The target was a bacterial tRNA-specific adenosine deaminase.

Target sequence: MTHFMRLALQQAVQAAELGEIPVGALVVHQGKVIAQAHNQCVSHHNVSHHAEILALAQAGQVQQNYRLNDCDLYVTLEPCTMCASAILQARIRRLIFAAPEPKTGAAGSVLNLFAMKNWNAHTAVLGGVLAQESRQLLQNFFQARR

Starting minibinder, 69 residues: HRHHLSPDERRDRARYMEEKIADYEELGREQGMSPEYYALIEQMRQVVPEDDERFQALALQINRMLAAQ

Predicted complex (target, then binder):
């Protein structure tokens, strides 16, 4: 698991180099990376172009299916409500995230969409994987831009 | 409150719980976690499939330990 999170962190570094909030995401299917993306809200002028949304869209094209039942999503930051809903709609098997997001996090910080019993999808959530590395990258990004 | 589960639902939930426990064991090895971390995993093993609330509460504790590492 930490190997794939390090690859997601490399995507987050690329986002920072472009002046984007340093969030990276990976989709893994049967031990293979099938999608990788980073935050591009600024570059794409699009509020929904979070790392998770772009990675899910890429994976859907690769799989020729928007349902990604046997896929794992790695993301360097706890998803917000928009991305959490997309992850549930995609039927992702496991969400693995690094840093908690205390202000907007929808996987245990502000609320937990994955614990709602009215969903037919059952996404397993594992948080805190390489959290300190992700937190440091986010802190460095925001401090450099004060 | 526990939910009544059909035999198929109970089997599916038990499989989900077993897989999640195995994932936490793998993370514990990868990140060199403490005996306290593994003690929480042992508590997870004892949770019945009908008691999702207790299982998820233990999962949150484990996630917080991982994040603090």
């Amino acid at each position: 698991m930490t190997h794939f999170m390090r690859l997601a962190l490399q995507q987050a570094v690329q986002a920072a180099e472009l002046g984007e909030i340093p969030v990276g995401a990976l989709v893994v299917h049967q031990g293979k990376v099938i999608a990788q993306a980073h935050n591009q809200c600024v570059s794409h002028h699009n509020v929904s172009h979070h790392a998770e949304i772009l990675a899910l869209a890429q994976a859907g094209q690769v799989q020729q299916n928007y349902r990604l039942n046997d896929c794992d999503l790695y993301v360097t930051l706890e998803p917000c409500t928009m991305c959490a809903s997309a992850i549930l709609q995609a039927r992702i098997r496991r969400l693995i995230f690094a840093a908690p997001e205390p202000k907007t996090g929808a996987a245990g910080s502000v609320l937990n969409l994955f614990a709602m019993k009215n969903w037919n999808a059952h996404t397993a959530v594992l948080g805190g994987v390489l959290a300190q590395e992700s937190r440091q990258l986010l802190q460095n990004f925001f401090q450099a831009r004060r | 409150h526990r939910h009544h589960l059909s035999p198929d639902e109970r089997r599916d939930r038990a499989r989900y719980m077993e897989e999640k426990i195995a994932d936490y064991e793998e993370l514990g090895r990868e990140q060199g976690m403490s005996p306290e971390y593994y003690a929480l995993i042992e508590q997870m093993r004892q949770v019945v499939p009908e008691d999702d609330e207790r299982f998820q509460a233990l999962a949150l504790q484990i996630n917080r330990m991982l994040a603090a590492q």

All structures and effects on binding described here were computed from models of the complex, not measured.

The first trial was H3S+A67K. Binder H3, in a loop, had hydrogen-bonded to and rested against target K117, while A67 on helix 3 had touched target P100. The variant ranked far worse than the starting design, which remained the incumbent. It could not be placed reliably on the target, so the cause was uncertain: serine may have been too short to reach, or lysine unwelcome near target R135.

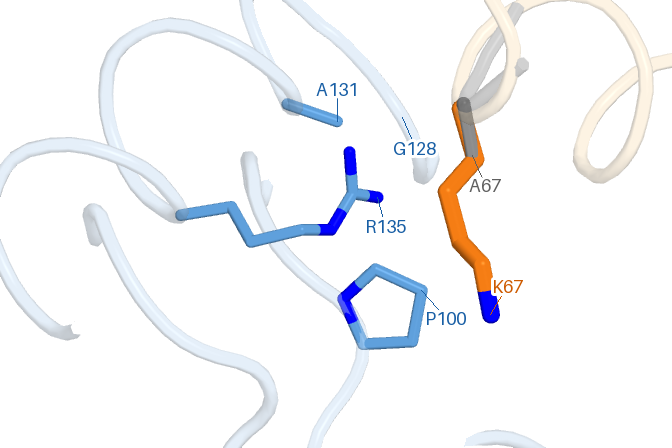
A67K overlaid on the earlier design's pose near target P100, G128, A131 and R135, with the old side chain gray, the new one orange and target residues blue. Throughout, dashed lines are the polar contacts of just the one model drawn; only those that persist from model to model count as bonds in the text.

Next, E30A+Q31N shortened two neighbors on helix 1. Both had touched target T2, with E30 hydrogen-bonding to the target backbone at M1 and T2, and Q31 at L130. Predicted affinity decreased sharply, and the pair was dropped. No dependable binding mode emerged. Alanine has no side-chain hydrogen bonds to offer and asparagine has less reach than glutamine, so this end of the helix probably lost its hold.

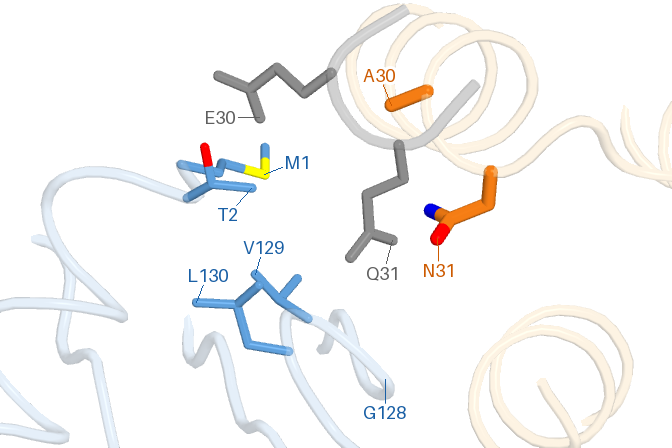
E30A+Q31N beside target M1, T2, G128, V129 and L130.

Y16T+Y24I replaced two tyrosines on helix 1, the first lying against target H122 and A124, the second against target L126. This was a much poorer predicted binder and was set aside. Its position on the target was ill defined. The smaller, beta-branched side chains may have left gaps where the rings had been, and threonine also suits a helix poorly.

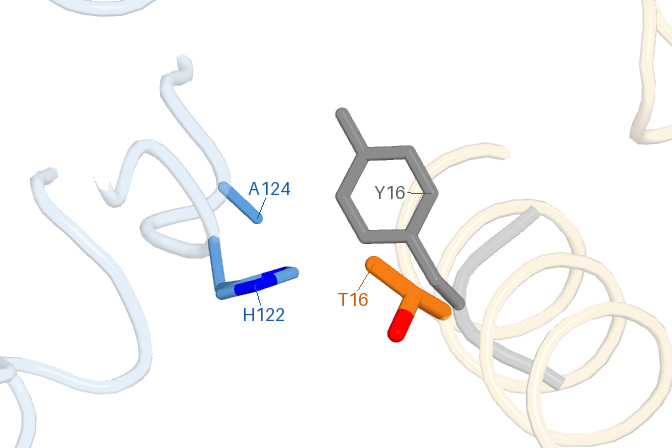
Y16T with target H122 and A124.

In E30D+A67L, the changes fell on the glutamate that held the target's N-terminus and the alanine against target P100. The predicted effect was negative, and the incumbent stood. Binder L67 reached target F97, P100 and G127, and its backbone bonded to target R135. D30 still touched target T2 but made none of the glutamate's hydrogen bonds, and binder H3, Y16 and D23 lost some packing. Those losses apparently outweighed the gains.

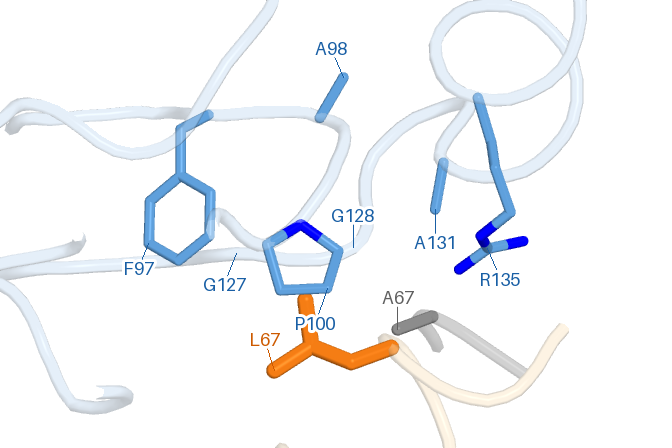
A67L among target residues including F97, P100, G127 and R135.

R13F+N63R changed a helix 1 arginine with no lasting target contact and a helix 3 asparagine that sat on target G127 and hydrogen-bonded to its backbone. It ranked far worse and was discarded. The modelling gave no trustworthy complex, though a long, charged arginine would plausibly fit badly where a compact amide had approached the target's main chain.

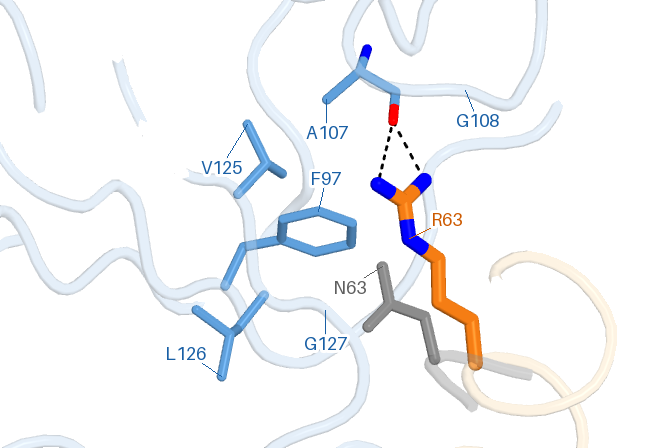
N63R with target F97, A107, G108 and V125 through G127.

The sixth trial was E26I+L60Q. Binder E26, on helix 1, had leaned on target M1, and L60, on helix 3, had no consistent partner. Predicted affinity increased, and this became the incumbent. I26 kept the contact with target M1, while Q60 only grazed target N112. Isoleucine may have suited the methionine, or glutamine the polar loop opposite it, but such small differences in contact did not reveal which change helped.

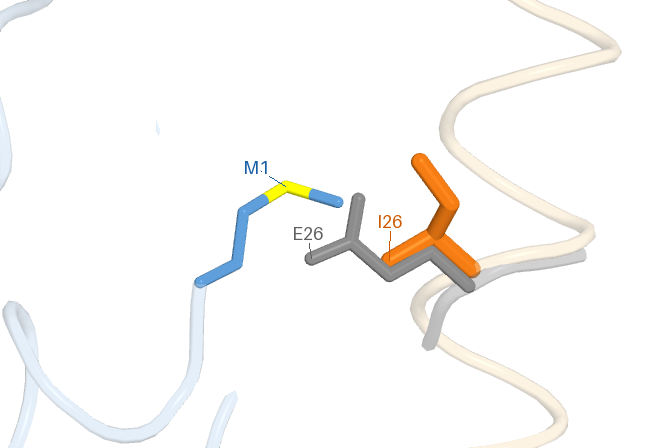
E26I next to target M1.

On that background, E19R+D52Y replaced acidic residues on helices 1 and 3, neither in regular contact with the target. The predicted effect was strongly negative, and the variant was not kept. Neither new side chain engaged the target, and binder Q56 even gained a contact with target A115. The contacts did not explain the result, although the shift toward positive charge might have contributed.

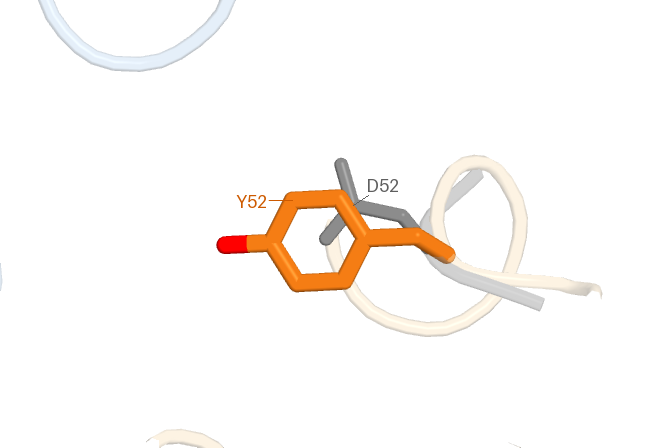
D52Y, with no target residue close enough to be drawn.

D23L+N63E came next. Binder D23, on helix 1, had formed a salt bridge with target R94 and nestled against target M1 and L126; N63 had bonded to the backbone of target G127. The result was a far poorer predicted binder, leaving the incumbent in place. No convincing pose was found. Leucine could not have kept the salt bridge, and glutamate lacks asparagine's hydrogen-bond donor, so either change could have been responsible.

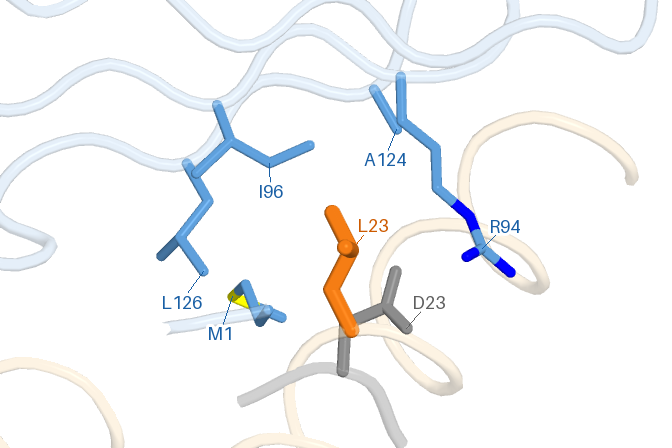
D23L with target M1, R94, I96, A124 and L126.

E30S+A67T returned to the binder residues that met target M1 and T2 and target P100, respectively. Predicted affinity decreased steeply, so neither change was retained. The binder had no well-defined placement. Alanine, aspartate and serine at position 30 had now all appeared in losing variants, suggesting that glutamate's reach mattered, though each had come with a second change.

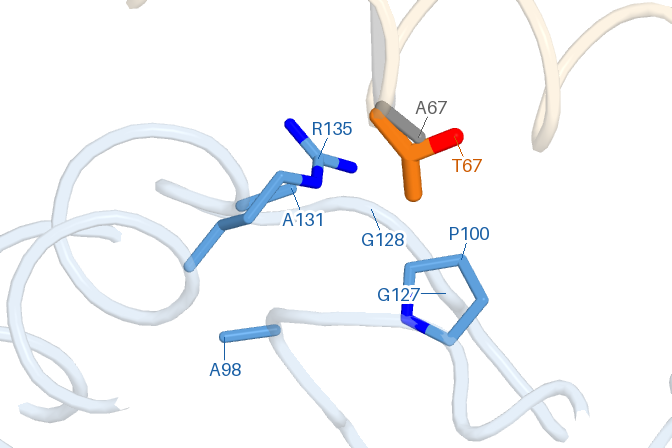
A67T superimposed on the earlier design's pose, near target residues including P100, G127 and R135.

The tenth trial combined K20Y+D52Y. Binder K20, on helix 1, had hydrogen-bonded to the backbone of target V125, whereas D52 had no stable contact. The variant ranked better and took over as incumbent. Y20 preserved the backbone bond and added packing against target A124, V125 and L126. One helical turn away, binder Y16 gained contact with target H122 and hydrogen bonds to the target backbone at T123 and A124. Tyrosine probably suited this strand because it could both cover it and bond to it. Y52 still made no lasting contact, so K20Y was the likelier contributor, although it was not tested alone.

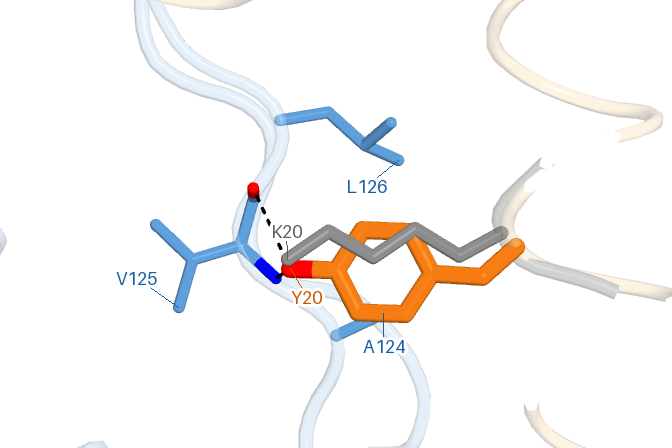
K20Y alongside target A124, V125 and L126.

Q43E+I62L altered positions on helices 2 and 3 that had no persistent contact with the target. Predicted affinity was essentially unchanged, and the incumbent was retained. The new residues also stayed out of the interface. Binder Y16, Y20 and Q56 lost some interactions, apparently at little net cost.

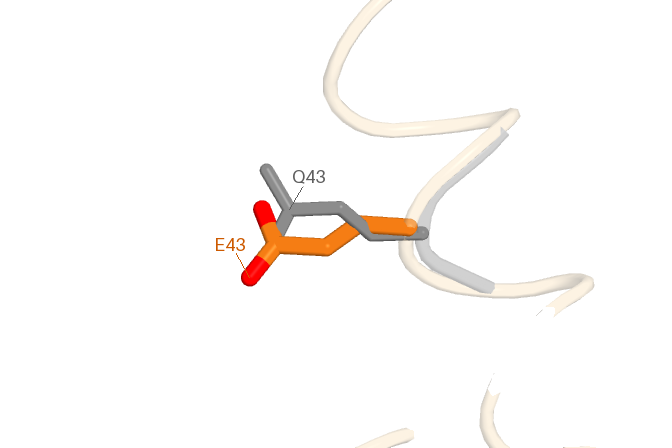
Q43E, with no target residue near enough to show.

Y16Q+N63L changed two partners of the target's main chain. Binder Y16 had hydrogen-bonded along target H122 through A124, and N63 by now bonded to target V125 and G127 while touching L126. The pair ranked far worse and was rejected. Q16 merely brushed target H122 and A124, and L63 lay against target F97 and G127 without hydrogen bonds. Binder Y24 and Q56 also lost their bonds to the target backbone. Hydrophobic contact seemed a poor substitute for this polar network, though the missing ring could have mattered as much.

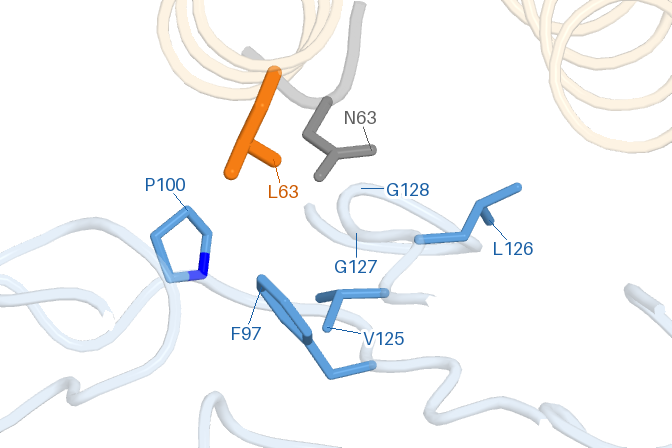
N63L with target F97, P100 and V125 through G128.

Y20L+N63S replaced the tyrosine covering target A124 through L126 and the asparagine bridging target V125 and G127. The predicted effect was again large and negative, and the incumbent stayed. L20 still touched target A124 and L126, and S63 still bonded to target G127, but neither held the backbone of target V125. Binder Y16 also lost its bonds to target T123 and A124, now touching target R93. The grip on the strand had probably loosened more than new contacts from binder H3 and R13 could offset.

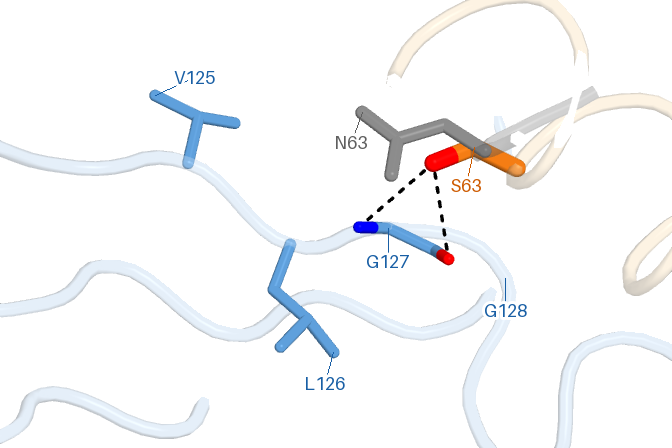
N63S beside target V125, L126, G127 and G128.

Both changes in N63E+L66F lay on helix 3, where N63 had bonded to the target strand and L66 had rested on target G128. This made a much poorer predicted binder, which was not carried forward. There was no reliable complex to inspect. Glutamate may have faced backbone carbonyls unfavorably, and phenylalanine may have been too bulky for a close approach to the glycine.

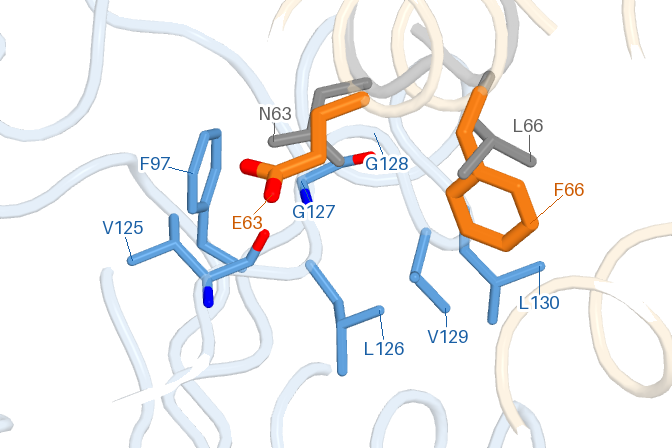
N63E+L66F laid onto the earlier design's pose, with target F97 and V125 through L130.

D23M+Y24V changed the aspartate paired with target R94 and the tyrosine that touched target L126 and bonded to the backbone of target V125. Predicted affinity decreased greatly, and the incumbent held. The binding geometry was unresolved. As in the earlier variants at these positions, nonpolar replacements could supply neither the charge nor the hydroxyl, which was a plausible cause.

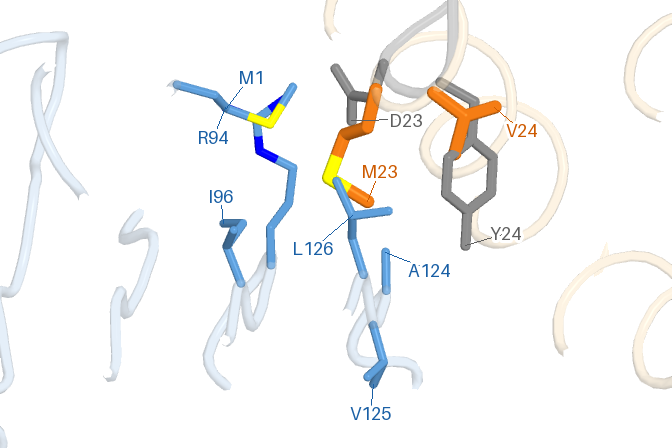
D23M+Y24V with target M1, R94, I96 and A124 through L126.

I26E+I62L restored the original glutamate where isoleucine had touched target M1, and retried leucine at a position with no regular target contact. The variant was a better predicted binder and became the incumbent. E26 both lay against target M1 and hydrogen-bonded to its backbone, and binder E30 gained a bond to target T2, although Y16 lost its bond to target T123. L62 stayed out of contact and had earlier been part of a neutral pair, so a better polar fit at the target's N-terminus was the likelier explanation. In hindsight, this suggested that L60Q had driven the gain in the sixth trial.

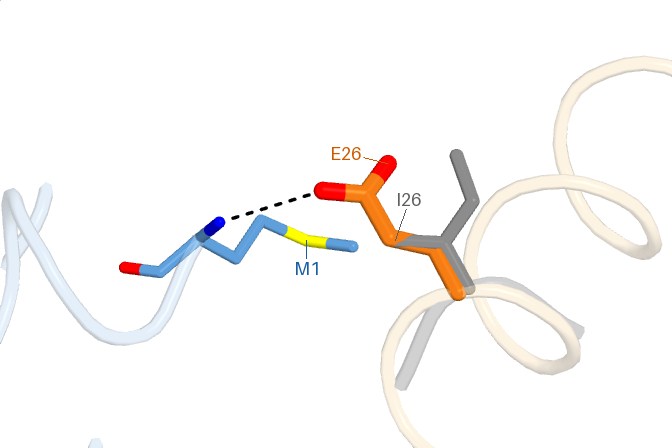
I26E next to target M1.

Y24E+L27I changed the tyrosine at target V125 and L126 and a helix 1 leucine tucked among target M1, L126 and V129. It ranked far worse and was dropped. The models settled on no clear arrangement. A charge beside target L126 was probably unfavorable, and isoleucine's branching may have fitted the hydrophobic patch less well.

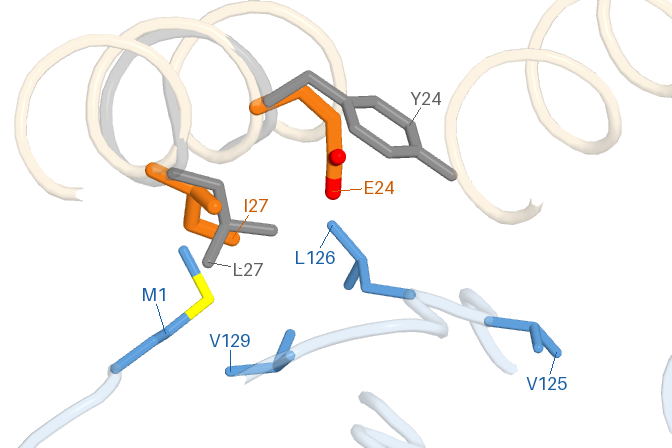
Y24E+L27I overlaid on the earlier design's pose, with target M1, V125, L126 and V129.

The best design overall was the one from the sixteenth trial, carrying K20Y+D52Y+L60Q+I62L relative to the start. It ranked far better than the starting design, and its interface was predicted with confidence.

Final sequence: HRHHLSPDERRDRARYMEEYIADYEELGREQGMSPEYYALIEQMRQVVPEDYERFQALAQQLNRMLAAQ

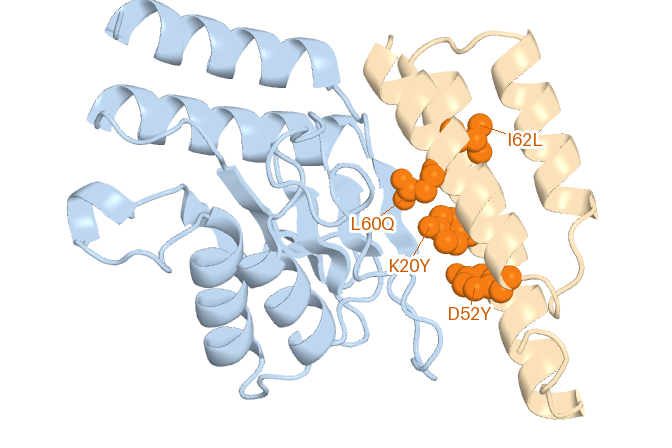
The whole final complex, with the target pale blue, the binder pale orange and the side chains that differ from the start as orange spheres.

Taken together, the predictions favored a binder that both covered the target's H122 to G127 segment and hydrogen-bonded to its backbone. That meant tyrosines at binder positions 16, 20 and 24 and asparagine at 63, where every variant carrying arginine, glutamate, leucine or serine ranked far worse. They also favored acidic side chains along helix 1, with D23 pairing with target R94 and E26 and E30 holding the target's N-terminus. Beside these, binder L27 filled the hydrophobic patch at target M1, L126 and V129, and Q31 reached the backbone of target L130.

On helix 3, the favored design paired E53 with target K117, used the glutamines Q56 and Q60 to bond to the target backbone at F114 and A107, and kept L66 and a small A67 against target G128 and P100. The predictions disfavored variants that shortened E30, removed the tyrosine rings, enlarged A67 or made D23 or N63 hydrophobic. Because changes always came in pairs, these preferences for single positions remained inferences, but added packing fared best when the hydrogen bonds to the target backbone were preserved.